Interviewer: A lysine in a loop of this target, a DUF1579 domain-containing protein from Actinomycetes, meets both chains of the starting antibody Fv.

The target sequence is: MTSNCRSTLFDGGANLDEIVFPTKDFSGLTLRLYDTERDEWSLNWVNSLTGRMSPSIVGRFGPNGIGEFHGEEIHQGASVRCRFIWSGITADSARWEQAFSTTGGGWETNWIMDFRRTA

The starting design is: VH: QVQLVQSGAEVKKPGASVKVSCKASGYNSTDHDLHWVRQAPGQGLEWMGYIRPGTGKTKYHQNFKDRVTMTRDTSISTAYMELSRLRSDDTAVYYCARPIFTYYPTWNFDYWGQGTTVTVSS VL: DIVMSQSPSSLSASVGDRVTITCKSSQSLYESKIKKNELAWYQQKPGKSPKLLIYWASTRESGVPDRFSGSGSGTDFTLTISSLQPEDFATYYCQQDLIGVTFGQGTKLEIK

Structure prediction before any mutation:
Amino acid sequence: MTSNCRSTLFDGGANLDEIVFPTKDFSGLTLRLYDTERDEWSLNWVNSLTGRMSPSIVGRFGPNGIGEFHGEEIHQGASVRCRFIWSGITADSARWEQAFSTTGGGWETNWIMDFRRTA
Amino acid sequence: QVQLVQSGAEVKKPGASVKVSCKASGYNSTDHDLHWVRQAPGQGLEWMGYIRPGTGKTKYHQNFKDRVTMTRDTSISTAYMELSRLRSDDTAVYYCARPIFTYYPTWNFDYWGQGTTVTVSS
Amino acid sequence: DIVMSQSPSSLSASVGDRVTITCKSSQSLYESKIKKNELAWYQQKPGKSPKLLIYWASTRESGVPDRFSGSGSGTDFTLTISSLQPEDFATYYCQQDLIGVTFGQGTKLEIK
């Protein structure tokens, strides 16, 4: 199982996940924030290599408890649409999936992370 | 376009030091680690370590840990590798190399400098 | 260090041949946090810097011809060139990046 640390904050209005790769001297943080005005979530990523927050991506959870988020990335020199799926959420675990789609293509999942709650 | 341009060839005596530069262009040098790899004549590739230009953090392979120093000057997008107490078996081509991704820790190198030949002879 | 052993050390082949090069690691290269094997292949021509061909065992780098393919998992990996071209005669290296970085000793591919 790929896993990382997760903390629930703001009585469920935020959560913070950390993924650690000790052999690469690398950590990443994802701060998810609920916007009470827009009724949507933002995903805010930063890593220990740059220390710079990436632009937020936004999305919301459907009635089945699965969060779907959309943005754009540059991948291998081309602009691609990104889809992120947050699923399988329990008190102490969750799954994150990333998929890319190019012009006219379907979605191809290319990254899966499994998370666990910290202490 | 991404480019890594290294300093020119060096000839050194045993016991001396050498400092090789690697100037990055076409990307923000603080967005990627910069690794150093050497290749002795007719031999394979040997990883020496890396520097993280944004923080200055370094990690050195154990074989070089007490002789290598990696530094950077972010104002000119340039990294440096200095190897001290040179021996004849340090004769090699020294490369700087950049990992593919900034936000995912994959140390596979999509861009390399042209190499710097260091010759250590008495 | 994780030891990387390539086989063969050298081989001769003709244009149009199918060639396989193997790489064996002293321990599994599987990283469960990303569900990928941390294994790459490089091509190097005399006097030139290495060129990345394959990463994550089987993912082709941008601009690499599809005659190059990678396979394998755990400790055993293979680079295949399905139909050799004149520009493919070079030395090939495998590389792990699970713990530090280690390269295989290289496989020299020569024209017959």

How is that lysine held?

Designer: It is K24. H:P105 and H:W107 lie against it, while L:E38 and L:D97 form salt bridges with it. H: and L: mark the binder's heavy and light chains, residues without a prefix are the target's, and numbering is sequential along each chain. Every structure and effect here is computed, and none rests on a binding measurement.

Interviewer: What does H:H32Y do in CDR-H1?

Designer: It scores about level with the start, which remains the incumbent. Histidine and tyrosine both only graze L49, so the larger ring adds no real contact.

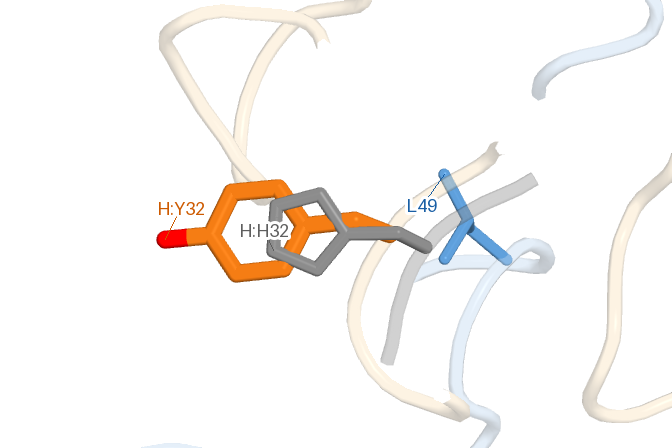
H:H32Y is shown near L49, with the old side chain gray, the new one orange and the target blue. Only one of the repeated predictions is pictured each time, with dashes for its possible hydrogen bonds; a bond that most other predictions lack is treated as absent in the text.

Interviewer: And its neighbor, H:D31F?

Designer: Predicted binding is about the same, and the mutation is not kept. The aspartate's salt bridge to R52 gives way to a ring resting on T50 and R52. Elsewhere, H:Y103 reaches W45 and H:D33 leaves L49. The new packing may roughly repay the lost charge pair.

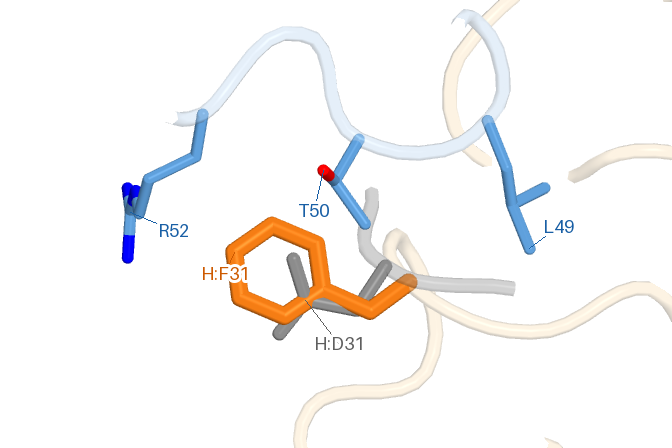
H:D31F is shown with target residues L49, T50 and R52.

Interviewer: How does L:K35Q fare in CDR-L1?

Designer: It is favored by the calculation and becomes the incumbent. The lysine forms a salt bridge with D114 but also sits near the positive R95. Glutamine packs against M113 and D114 and hydrogen-bonds to the D114 backbone. L:I34 gains a backbone hydrogen bond to W111, H:Y103 meets E73, and H:Y104 replaces H:P105 against F21. A neutral amide probably suits this strand because it offers a hydrogen bond without repelling R95.

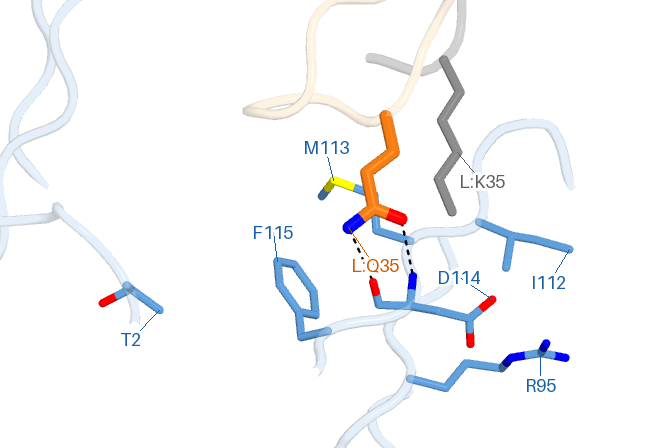
L:K35Q is shown with target residues including R95, M113 and D114.

Interviewer: What about H:W107D in CDR-H3?

Designer: Predicted binding is far weaker, so tryptophan stays. Its ring lies against K24, which aspartate scarcely reaches. The backbone hydrogen bonds from L:I34 to W111 and from L:Q35 to D114 also vanish, and L:Q35 shifts from M113 to I112. An opposite charge looks attractive beside a lysine, but it apparently cannot replace a broad packing surface.

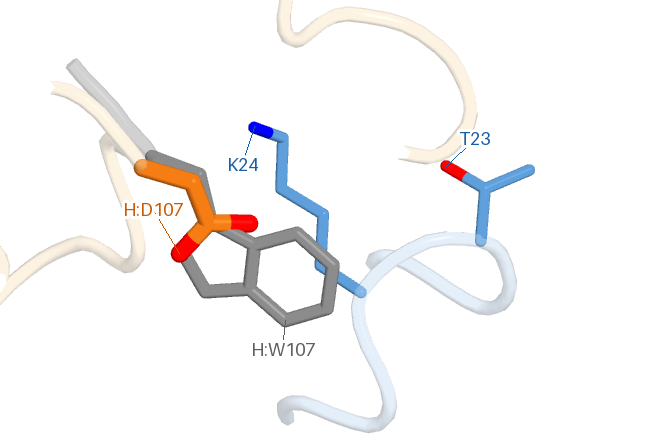
H:W107D is shown with target residues T23 and K24.

Interviewer: What happens with L:S62F in CDR-L2?

Designer: The calculation has no real preference, and the incumbent stands. Serine only brushes Q76, whereas phenylalanine rests on H75 and T102. F21 also trades H:Y104 for H:P105. The contacts don't explain why the added packing earns nothing.

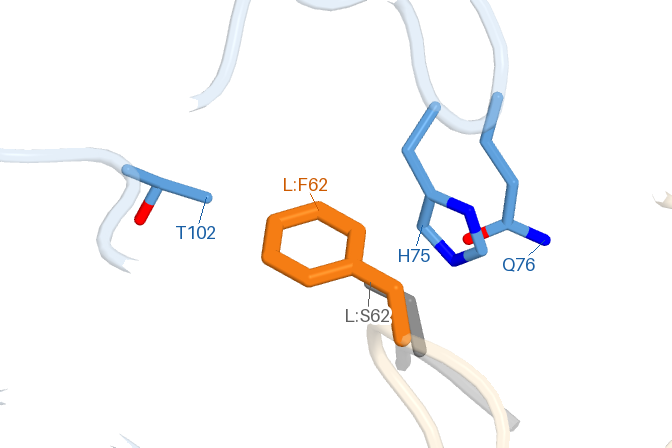
L:S62F is shown with target residues H75, Q76 and T102.

Interviewer: Back in CDR-H3, how does H:P105M compare?

Designer: It roughly ties the incumbent, so proline stays. Either residue lies against K24 and F26 and makes a backbone hydrogen bond to K24, which may be why the swap is tolerated. Farther off, H:D31 gains T50, while H:D33 loses L49 and H:Y104 loses F21.

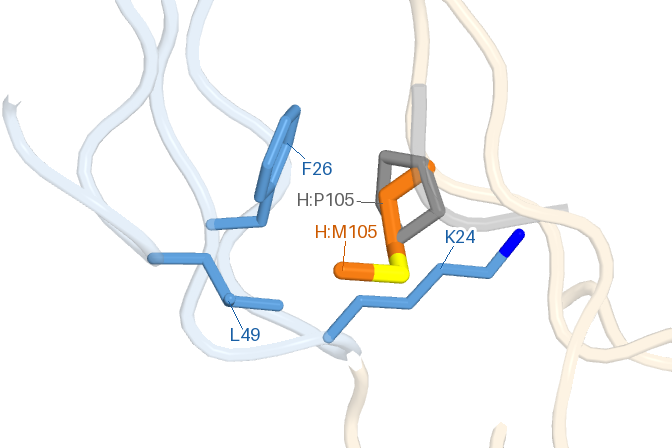
H:P105M is shown with target residues K24, F26 and L49.

Interviewer: And H:Y103R, in the same loop?

Designer: This mutant scores above the incumbent and replaces it, carrying L:K35Q along. Tyrosine contacts W45 and E73, while arginine keeps only W45. The gains appear next door: H:Y104 adds I19 and W45, and H:P105 regains F21, although H:D33 leaves L49. Arginine may let the loop settle onto this hydrophobic patch. Its charge could also suit the nearby E73, but no salt bridge is modelled.

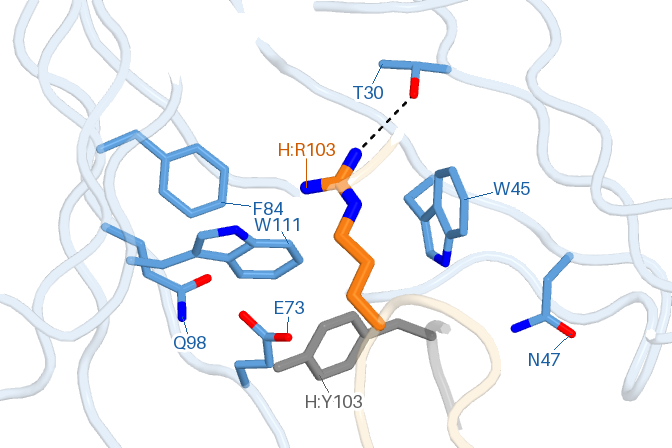
H:Y103R is shown with target residues including W45, E73, F84 and W111.

Interviewer: What does L:E61L do in CDR-L2?

Designer: It is expected neither to help nor to hurt, and is set aside. Glutamate hydrogen-bonds to Q76, while leucine's side chain cannot and hardly touches it. That bond seems to contribute little.

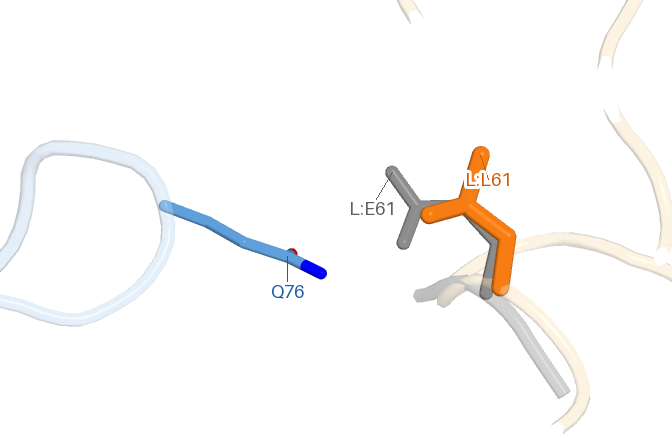
L:E61L is shown with target residue Q76.

Interviewer: And a smaller residue there, L:E61A?

Designer: The score is again about level, so glutamate remains. Alanine also gives up the bond to Q76, but L:Y55 forms a hydrogen bond to that residue and L:S62 adds a backbone one. Since leucine is tolerated without such compensation, the position itself appears permissive.

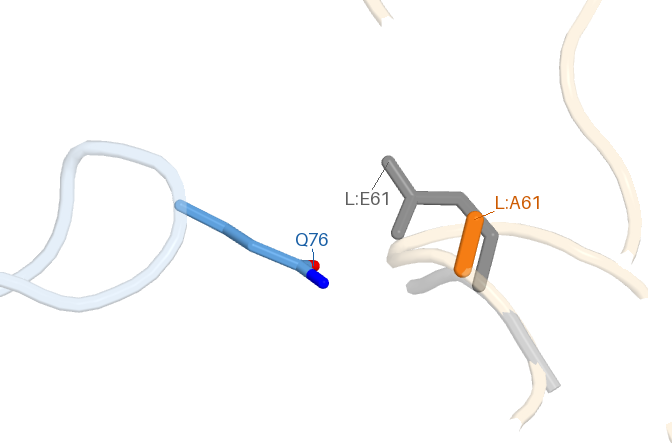
L:E61A is shown with target residue Q76.

Interviewer: What about L:E38G in CDR-L1?

Designer: Predicted binding hardly moves, and the incumbent is unchanged. The salt bridge to K24 disappears, and glycine makes no lasting contact with the target, while L:S62 picks up a hydrogen bond to Q76. L:D97 still pairs with K24, which may make another acidic partner dispensable.

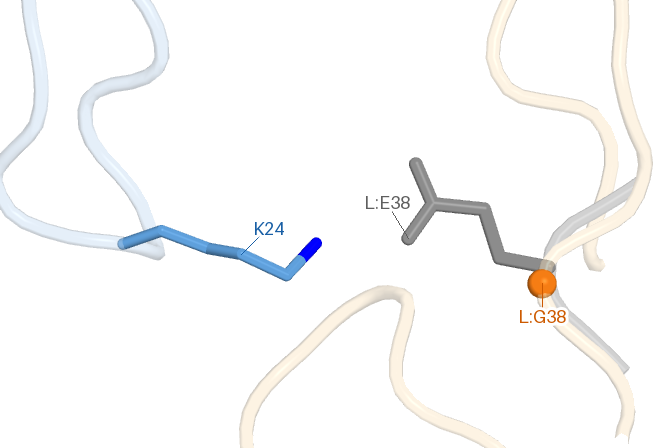
L:E38G is shown with target residue K24.

Interviewer: How does H:K59T fare in CDR-H2?

Designer: It is about equal by the score and is not carried forward. Lysine bonds to the T23 backbone and forms a salt bridge with D25, whereas threonine has no stable contact. H:Y50 also loses its hydrogen bond to D25. However, H:R52 and H:K57 now form salt bridges with D25, so neighboring positive charges plausibly cover the loss.

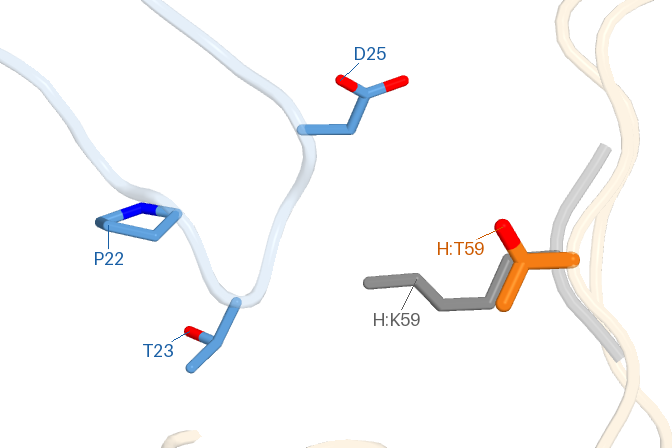
H:K59T is shown with target residues P22, T23 and D25.

Interviewer: What happens with L:K33V in CDR-L1?

Designer: The calculation disfavors it, so lysine stays. Lysine lies along T2, I19 and F21 and hydrogen-bonds to the V20 backbone. Valine keeps T2 and I19 but loses F21 and the bond. L:E31 also leaves F21 and bonds to T2. A short, branched side chain seems to lack the reach and the polar tip this spot prefers.

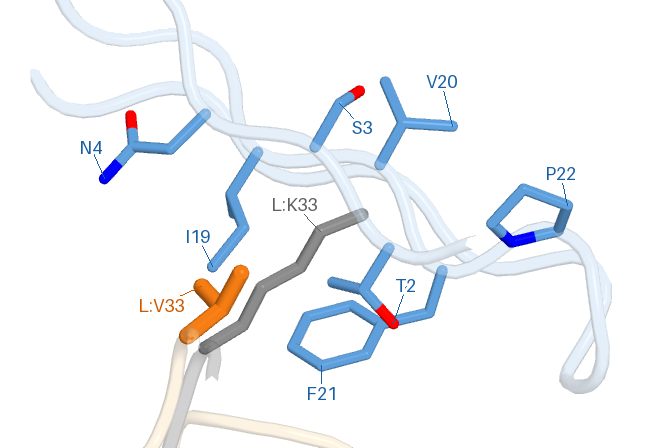
L:K33V is shown with target residues including T2, I19, V20 and F21.

Interviewer: And a larger residue there, L:K33F?

Designer: That also scores below the incumbent and is dropped. The ring contacts T2, S3, N4 and I19, but neither F21 nor the V20 backbone. L:I34 loses F21 too, while L:E31 bonds to T2. Both replacements forfeit the V20 bond and some packing on F21, which suggests that hydrophobic bulk is no substitute for them.

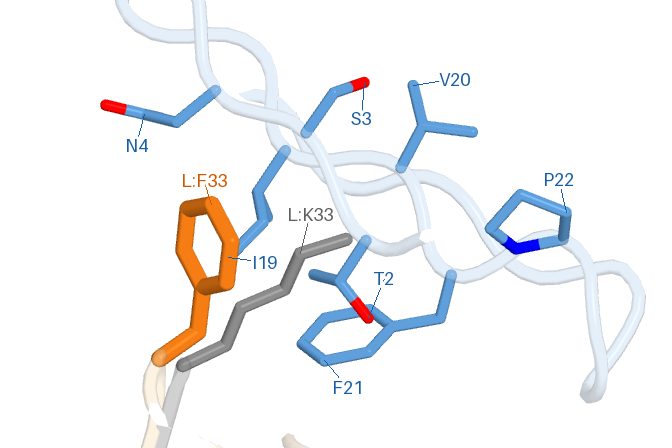
L:K33F is shown with target residues including T2, S3, N4, I19, V20 and F21.

Interviewer: What does H:W107R do in CDR-H3?

Designer: It is expected to hurt, and tryptophan is retained. Arginine still lies against K24 and adds hydrogen bonds to the T23 and K24 backbone. But H:K59 loses its links to T23 and D25, with H:K57 taking up the salt bridge, and H:Y104 leaves I19. With both aspartate and arginine disfavored, the likely preference is for a large, uncharged ring.

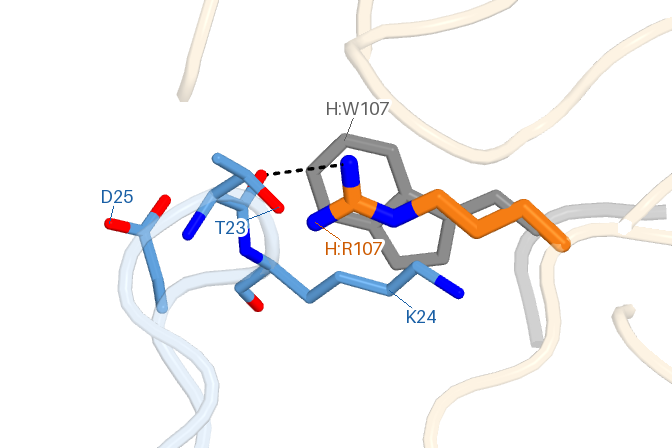
H:W107R is shown with target residues T23, K24 and D25.

Interviewer: How does L:S32I compare in CDR-L1?

Designer: It makes no clear difference to predicted binding, so serine stays. Serine only skims T2, and isoleucine has no consistent contact, so the position seems peripheral.

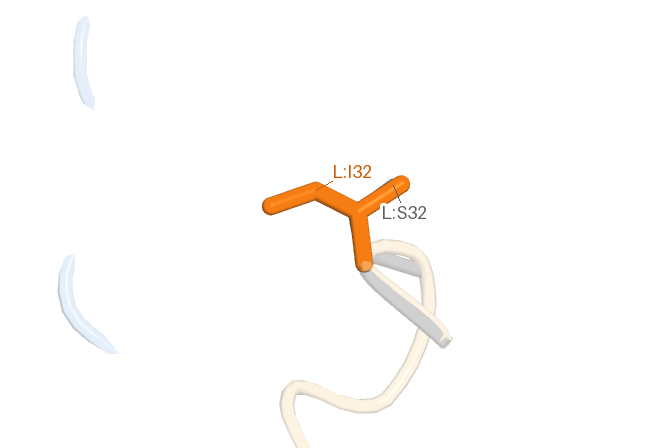
L:S32I is shown with no target residue close enough to be drawn.

Interviewer: Which design is best overall?

Designer: The one carrying L:K35Q+H:Y103R. It is far superior to the start by the score, though its interface is predicted with only moderate confidence.

Its sequence is: VH: QVQLVQSGAEVKKPGASVKVSCKASGYNSTDHDLHWVRQAPGQGLEWMGYIRPGTGKTKYHQNFKDRVTMTRDTSISTAYMELSRLRSDDTAVYYCARPIFTRYPTWNFDYWGQGTTVTVSS VL: DIVMSQSPSSLSASVGDRVTITCKSSQSLYESKIQKNELAWYQQKPGKSPKLLIYWASTRESGVPDRFSGSGSGTDFTLTISSLQPEDFATYYCQQDLIGVTFGQGTKLEIK

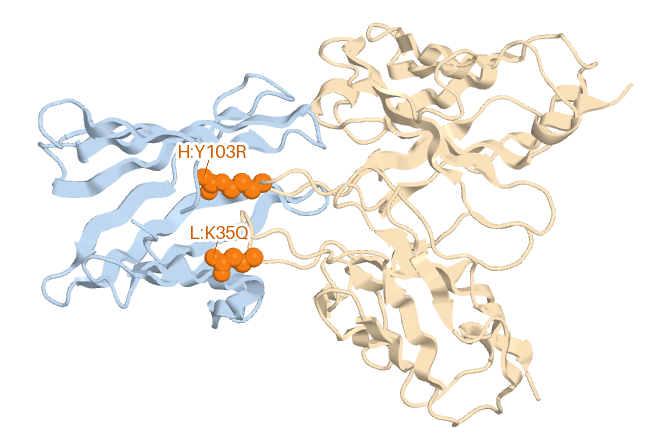
The whole final complex is shown with the target pale blue, the binder pale orange and the side chains of L:K35Q+H:Y103R as orange spheres.

Interviewer: So what does this target want from a binder?

Designer: Around K24, the predictions favor tryptophan at H:107, alongside packing and a backbone bond from H:105, where proline or methionine serves. L:D97 supplies a negative charge for K24, though no mutant tests it, and CDR-H2 supplies positive charges for D25. On the hydrophobic patch of I19, F21, W45 and W111, they favor arginine at H:103, with the aromatic H:Y104 spread across the surface. In CDR-L1 they favor side chains that can hydrogen-bond to the target's backbone: a long lysine at L:33 for V20 and a neutral glutamine at L:35 for D114.

They disfavor a charged residue at H:107, a hydrophobic replacement at L:33, and a positive charge at L:35 beside R95. Extra aromatic packing at H:31 or L:62 brings no expected gain, and the salt bridges from H:31, L:38 and H:59 can each be given up singly at little predicted cost.